# Nanobody edits against a bacterial isomerase

The target was 5-carboxymethyl-2-hydroxymuconate isomerase from Gammaproteobacteria.

Target sequence: MPHCILEYSQNLEQEVPPVDILEAIKGACIASAIFSVEDIKLRSVPYKSFITGGQEDAFIHVTLRMLSGRTCEQKKRLSHLVLESLTKFSLKDVSFSVEVCDMDRDTYAKKVIHSE

Starting nanobody, numbered sequentially along the chain: EVQLVESGGGVVQPGGSLRLSCAASGFTFSNHLMYWYRQAAGIERELIAYILNENFINYVDSVKGRFTISRDNSENTMYLQMNSLRAEDTGLYYCARDNFDFENLEYDGPFEDHWGQGTLVTVSS

This is the structural model for those sequences.
């Protein structure tokens, strides 16, 4: 059950709506075939102040937090599905990174409350 | 040896259709994400669509419902079916290969993606 967190430099909002980036991440998660669609949670956080460490004027960093149990090959395929879909936006001078993190199955808790 | 050759461009009236082809050689075609860009005169290239397989296809909003990307892995060819063409669709259309091999989970060649030379599409009234 992934929690997908998009962190990005706020100046990118002038080039691409963040929701389009979230939709690309969702599409990559669906294409990985290791999640149920209804379990994919996505959200974004803009950063007003940032340093990239290199020559880039902007950054996109995606953290995919999921319950443990997937193989390294599954996780590597997923991280590259996300990465390569994001690099196809016509963005210049951007640092892209994707990390996949396991959450401990034994300590994760979730509840969904539906209105009647 | 990676080669991408676009074809199928031409002149068409608004509302018309064209089918672009991208013939690929020099790599395991089925393992790579393939995509189309276009470039109108005097502006930057823009993404149109990409495809890895039937379950991983994406389009930019301006072409959704009008363009269809597809691939035939037995013929090492990617296609772009363009319907309901508009004047703003005029431009040079490029196919490109993402250099990551999604089966071997490694880059095939340099980190920069490979590009074709383009095929011209002109939509004139």
């Amino acid at each position: 059950m992934p929690h997908c967190i998009l962190e990005y430099s706020q100046n990118l909002e002038q080039e691409v709506p963040p929701v389009d980036i979230l939709e690309a991440i969702k599409g990559a998660c669906i294409a990985s075939a290791i999640f149920s669609v209804e379990d994919i949670k996505l959200r974004s956080v803009p950063y007003k102040s940032f340093i990239t460490g290199g020559q880039e004027d902007a950054f996109i960093h995606v953290t995919l937090r999921m319950l443990s149990g997937r193989t390294c090959e599954q996780k590597k395929r997923l991280s590259h599905l996300v990465l390569e879909s994001l690099t196809k936006f016509s963005l210049k001078d951007v640092s892209f990174s994707v990390e996949v993190c396991d959450m401990d199955r034994d300590t994760y808790a979730k509840k969904v409350i539906h209105s009647e | 040896e990676v080669q991408l050759v676009e074809s199928g461009g031409g002149v068409v009236q608004p509302g018309g259709s064209l089918r672009l082809s991208c013939a690929a050689s020099g790599f395991t075609f089925s393992n790579h994400l393939m995509y189309w860009y276009r470039q109108a005169a005097g502006i930057e290239r823009e993404l149109i669509a990409y495809i890895l397989n039937e379950n991983f296809i994406n389009y930019v909003d301006s072409v959704k419902g009008r363009f269809t990307i597809s691939r035939d892995n037995s013929e090492n060819t990617m296609y772009l079916q363009m319907n309901s063409l508009r004047a703003e669709d005029t431009g040079l259309y490029y196919c490109a290969r993402d250099n990551f091999d999604f089966e071997n989970l490694e880059y095939d060649g340099p980190f920069e993606d490979h590009w074709g030379q383009g095929t011209l599409v002109t939509v004139s009234s």

All structures and effects of edits were inferred from a model's predictions, not measured.

## Aromatic side chains of CDR2 and CDR3

Design 1 put tryptophan in place of Phe56 and leucine in place of Phe102 in the starting binder, the initial baseline. Given these edits, the model expected greatly diminished binding. Phe56 had rested on target Gly27, Ala28, Ala31 and Leu81, and Phe102 on target His80, Leu81 and Glu84. The variant could not be placed reliably, and neither edit could be blamed alone.

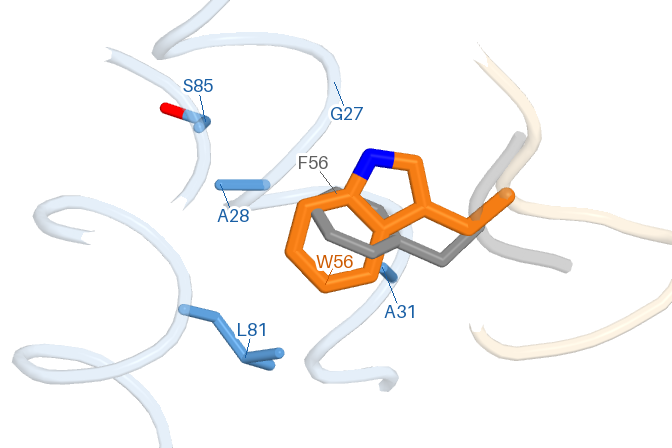
Tryptophan (orange) in place of binder Phe56 (gray), with target residues including Ala28, Ala31 and Leu81 (blue). Throughout, dashed lines are the polar contacts of just the one model drawn; the text counts only contacts that most of the models share.

When design 2 put glutamine in place of Asn53 and histidine in place of Phe102, predicted affinity fell sharply. Asn53 had only grazed target Arg77, so the more polar ring at 102 was the likelier cause, though no dependable complex emerged to support this.

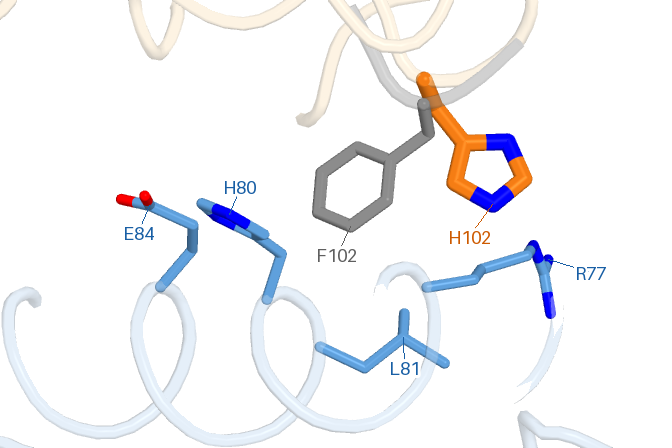
Histidine in place of Phe102, overlaid on the baseline pose near target His80, Leu81 and Glu84.

Design 3, with threonine in place of Phe100, was predicted to bind far more weakly than the baseline. The ring had lain against target His80 and Glu84, a span that threonine was probably too short to cover.

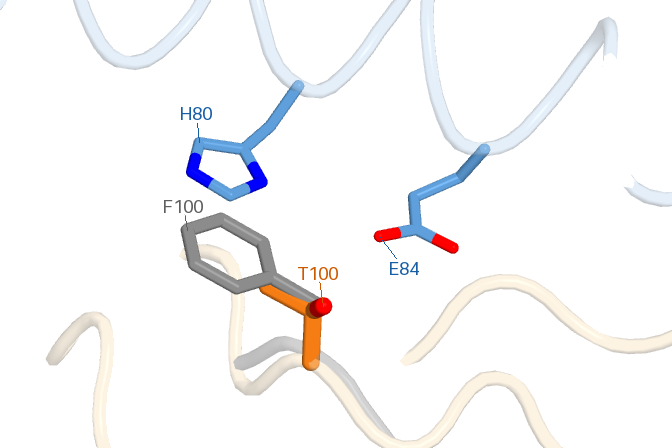
Threonine in place of Phe100, overlaid on the baseline pose near target His80 and Glu84.

Design 4 carried serine in place of Phe100; modelled binding was greatly diminished. Smaller still and polar, serine presumably left the same target surface uncovered.

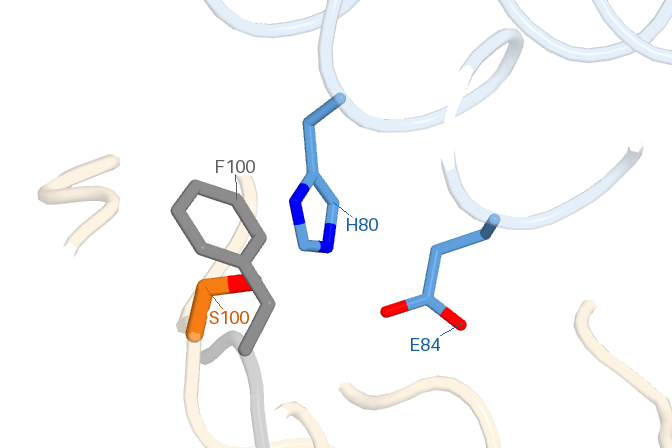
Serine in place of Phe100, beside target His80 and Glu84.

With arginine in place of Phe100 in design 5, computed binding moved steeply downward. Arginine is long and could in principle pair with target Glu84, yet the model found no convincing arrangement. Together, these replacements suggested that the site needed a broad, nonpolar face.

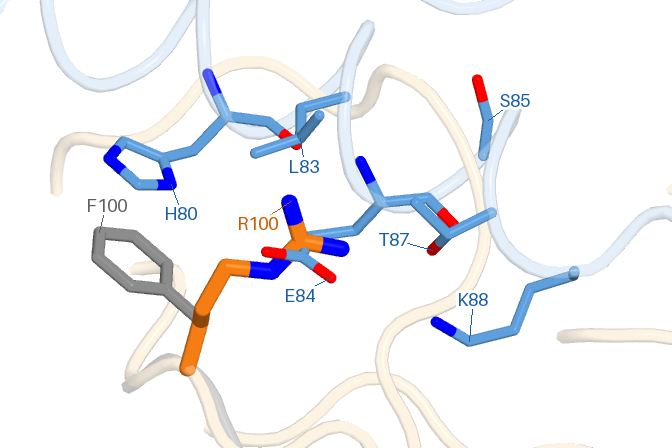
Arginine in place of Phe100, overlaid on the baseline pose near target His80, Glu84 and Lys88.

Design 6 combined tyrosine in place of Phe102 with leucine in place of Asp113: a predicted improvement. Tyr102 stayed against target His80 and Leu81 but left Glu84. Asp113 had formed a salt bridge with target Lys88, whereas Leu113 made no lasting contact.

Elsewhere, binder Tyr35 exchanged its contact with target Lys88 for a hydrogen bond to Glu84. Binder Leu33 and Leu47 met target Glu84 and Thr87, respectively, while binder Tyr50 and Phe56 lost their packing against target Ser85 and Gly27. The gain may have come from this resettling of the interface, but it could not be assigned to either edit. Both were carried into the new baseline.

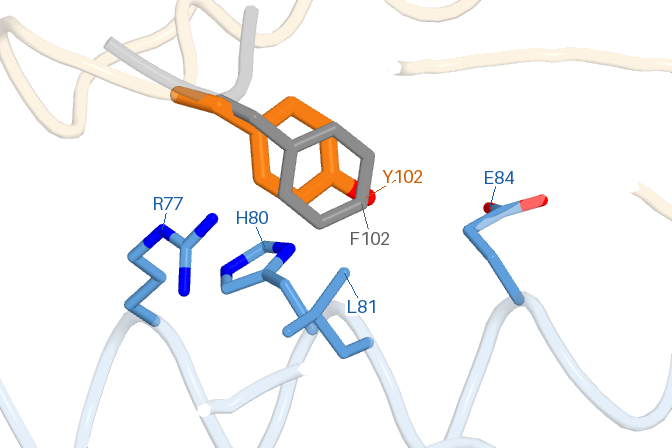
Tyrosine in place of Phe102, beside target Arg77, His80, Leu81 and Glu84.

## Around target Glu84 and Lys88

Given isoleucine in place of binder Leu33 in design 7, the model expected improved binding. Both side chains touched target Glu84 from CDR1, but binder Tyr35 now packed against that glutamate as well as hydrogen-bonding to it. Isoleucine branches closer to the backbone, which may have let its neighbour fit more snugly. This design became the baseline.

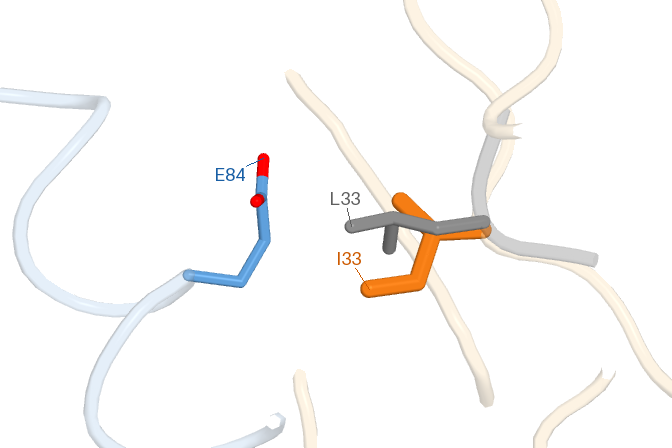
Isoleucine in place of Leu33, beside target Glu84.

When design 8 put asparagine in place of Tyr35 and phenylalanine in place of Tyr50, predicted affinity fell. The shorter Asn35 scarcely reached target Glu84 and lost the hydrogen bond. In CDR2, Phe50 still lay against target Glu84 and Lys88 but no longer Thr87, and without a hydroxyl it gave up hydrogen bonds to the backbone of target Glu84, Ser85 and Lys88. A new bond from binder Tyr102 to the backbone of target His80 apparently did not compensate for the combined losses.

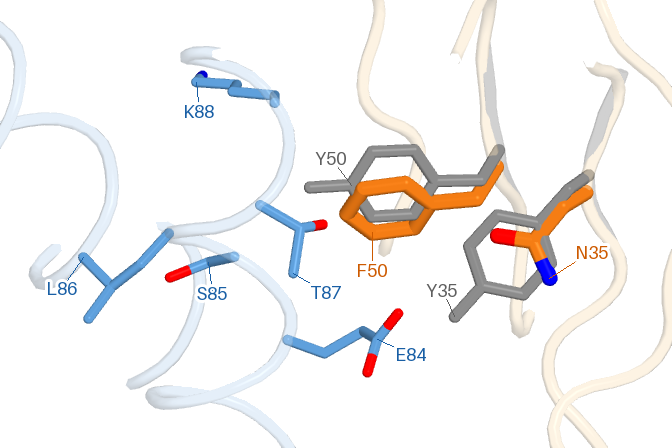
Asparagine in place of Tyr35 and phenylalanine in place of Tyr50, beside target Glu84 through Lys88.

Design 9, with tyrosine in place of Asn58, bound far more weakly than the baseline in the model. This CDR2 asparagine had both touched and hydrogen-bonded to target Lys88. A bulky ring probably could not reproduce that geometry, although the predicted complex was too uncertain to show it.

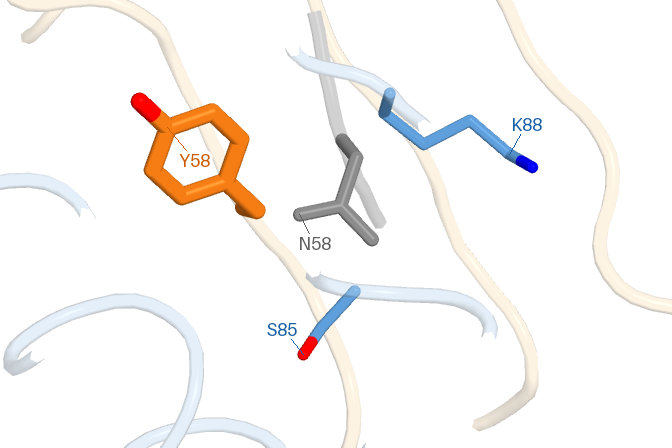
Tyrosine in place of Asn58, beside target Ser85 and Lys88.

## CDR3 beside target His80

Design 10 carried threonine in place of Asp98 and isoleucine in place of Phe100; computed binding was severely diminished. Asp98 had sat near target Glu84, another negative charge, while Phe100 had covered target Lys76 and His80. Any relief of repulsion may have been outweighed by losing the ring, but the edit at 98 was never tested alone.

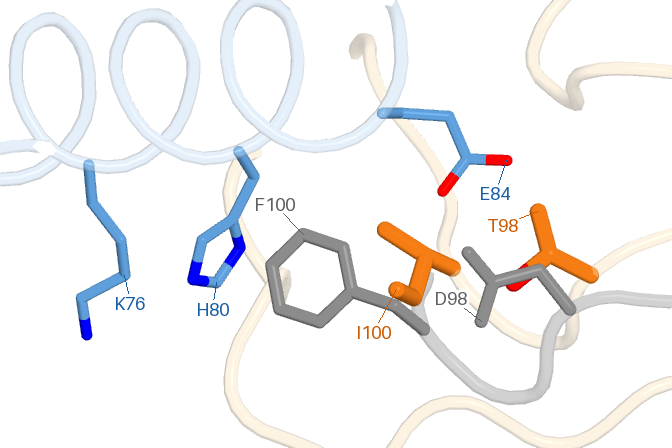
Threonine in place of Asp98 and isoleucine in place of Phe100, beside target Lys76, His80 and Glu84.

With glycine in place of Tyr102 in design 11, modelled binding moved far below the baseline. Glycine offered no side chain to lay against target His80 and Leu81, and may also have loosened the loop.

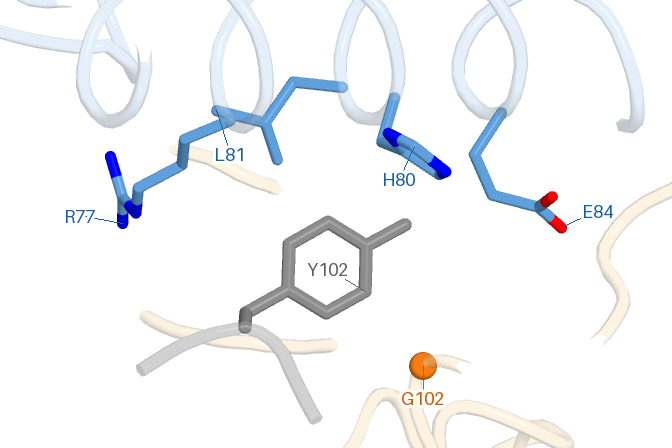
Glycine in place of Tyr102, overlaid on the baseline pose near target His80 and Leu81.

## The binder's loops along the target helices

Design 12 paired asparagine in place of Tyr50 with phenylalanine in place of Tyr59: a large predicted impairment. Tyr59 had only brushed target Lys88, whereas Tyr50 had supplied both packing and bonds to the target backbone. Position 50 was therefore the stronger suspect, though the pairing left this unproven.

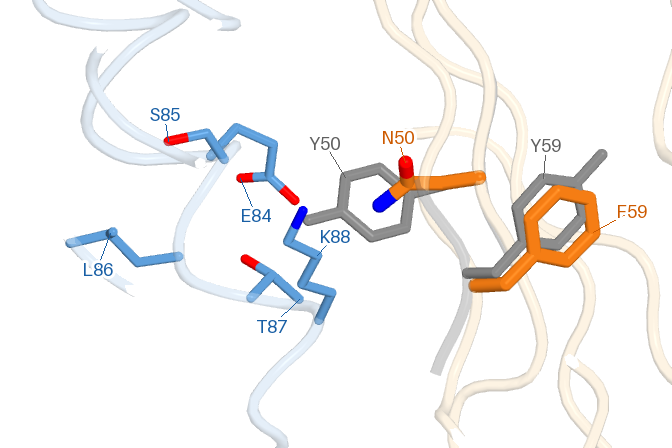
Asparagine in place of Tyr50 and phenylalanine in place of Tyr59, overlaid on the baseline pose near target Glu84 through Lys88.

Given lysine in place of Tyr35 in design 13, the model expected essentially unaltered binding. A salt bridge to target Glu84 replaced the tyrosine's hydrogen bond and packing, while binder Tyr50 switched from packing against target Thr87 to hydrogen-bonding with it. The glutamate seemed about equally well served by a neutral donor or a positive charge. The baseline kept Tyr35.

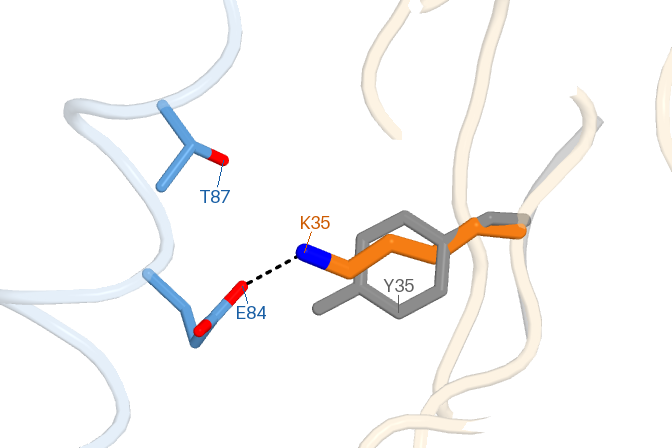
Lysine in place of Tyr35, beside target Glu84 and Thr87.

When design 14 put phenylalanine in place of Tyr35 and glutamate in place of Phe56, predicted affinity dropped steeply. One edit removed the hydroxyl that bonded to target Glu84. The other brought a negative charge to a largely nonpolar patch, where Phe56 had contacted target Ala28, Ala31 and Leu81, along with Glu84 and Ser85. Either could have been costly.

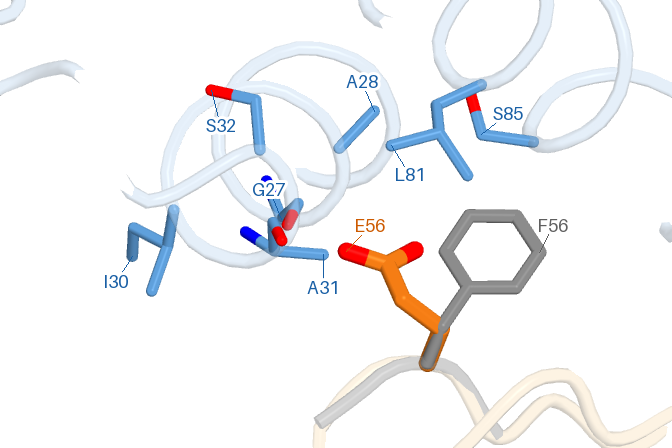
Glutamate in place of Phe56, overlaid on the baseline pose near target Ala28, Ala31 and Leu81.

Design 15, with leucine in place of Phe56 and serine in place of Leu105, was predicted to bind much more weakly than the baseline. Leu105 had lain along target Glu73, Lys76 and Arg77, whose side chains have nonpolar stems, and made a backbone hydrogen bond to Lys76. Both edits reduced the surface available for packing, a plausible cause, but their effects could not be separated.

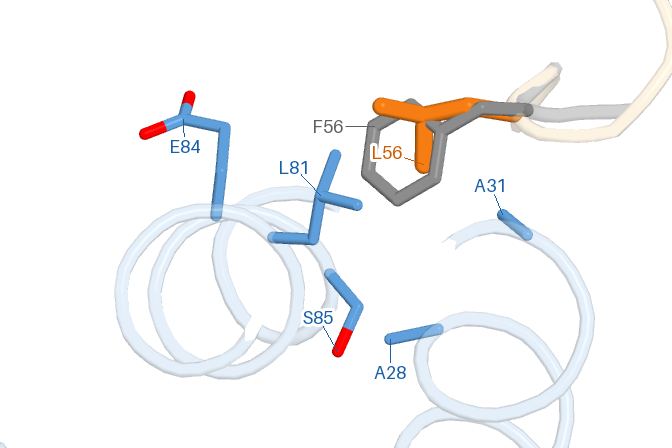
Leucine in place of Phe56, overlaid on the baseline pose near target Ala28, Ala31 and Leu81.

Design 16 carried tryptophan in place of Asn58; expected binding was greatly diminished. As with tyrosine, a large ring seemed a poor substitute for the compact amide that had bonded to target Lys88.

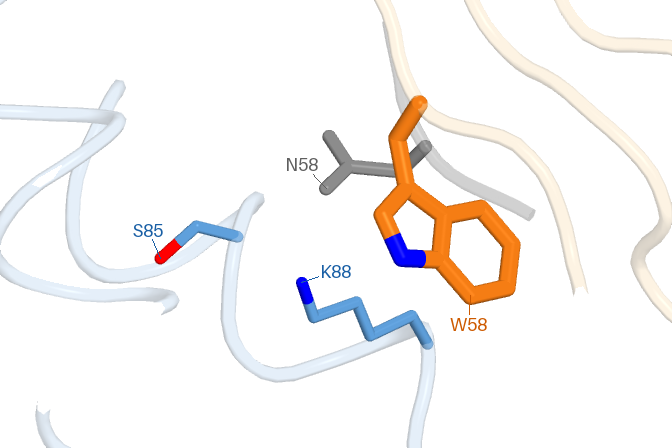
Tryptophan in place of Asn58, beside target Ser85 and Lys88.

With phenylalanine in place of Tyr102 in design 17, computed binding moved sharply downward. Restoring the starting residue removed only a hydroxyl, so that group appeared important in a binder carrying Ile33 and Leu113. The contacts did not explain why: in the baseline, Tyr102 had simply rested against target His80 and Leu81, with no hydrogen bond to the target.

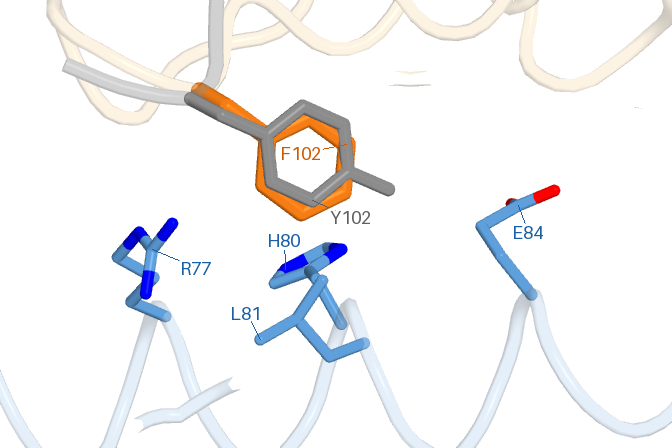
Phenylalanine in place of Tyr102, beside target Arg77, His80, Leu81 and Glu84.

## The interface as a whole

Design 7 was the best overall, with predicted binding far better than the start. It carried isoleucine in place of Leu33, tyrosine in place of Phe102 and leucine in place of Asp113.

Final sequence: EVQLVESGGGVVQPGGSLRLSCAASGFTFSNHIMYWYRQAAGIERELIAYILNENFINYVDSVKGRFTISRDNSENTMYLQMNSLRAEDTGLYYCARDNFDYENLEYDGPFELHWGQGTLVTVSS

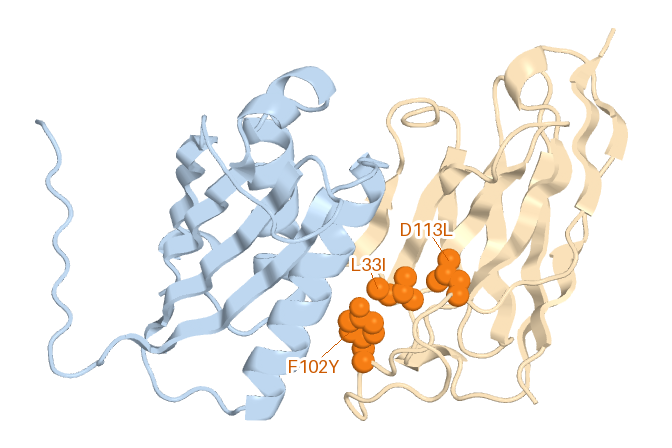
The final complex, with the target pale blue, the binder pale orange and the side chains that differ from the start as orange spheres.

The predictions favored broad packing along the target helix that bears His80 and Glu84. On the binder, this meant phenylalanine at 100 and tyrosine at 102, both against target His80. Paired edits also pointed, less directly, to phenylalanine at 56 over target Ala28, Ala31 and Leu81, and leucine at 105 near target Lys76.

They also favored well-placed polar partners: tyrosine or lysine at binder position 35 for target Glu84, with isoleucine at 33 alongside; a compact asparagine at 58 for target Lys88; and probably tyrosine at 50 for the target backbone. The changes to avoid, by these predictions, were non-aromatic residues at 100, loss of the ring or hydroxyl at 102 and bulky rings at 58, along with, more tentatively, shrinking or charging position 56 and stripping the hydrogen-bonding groups from 35 and 50.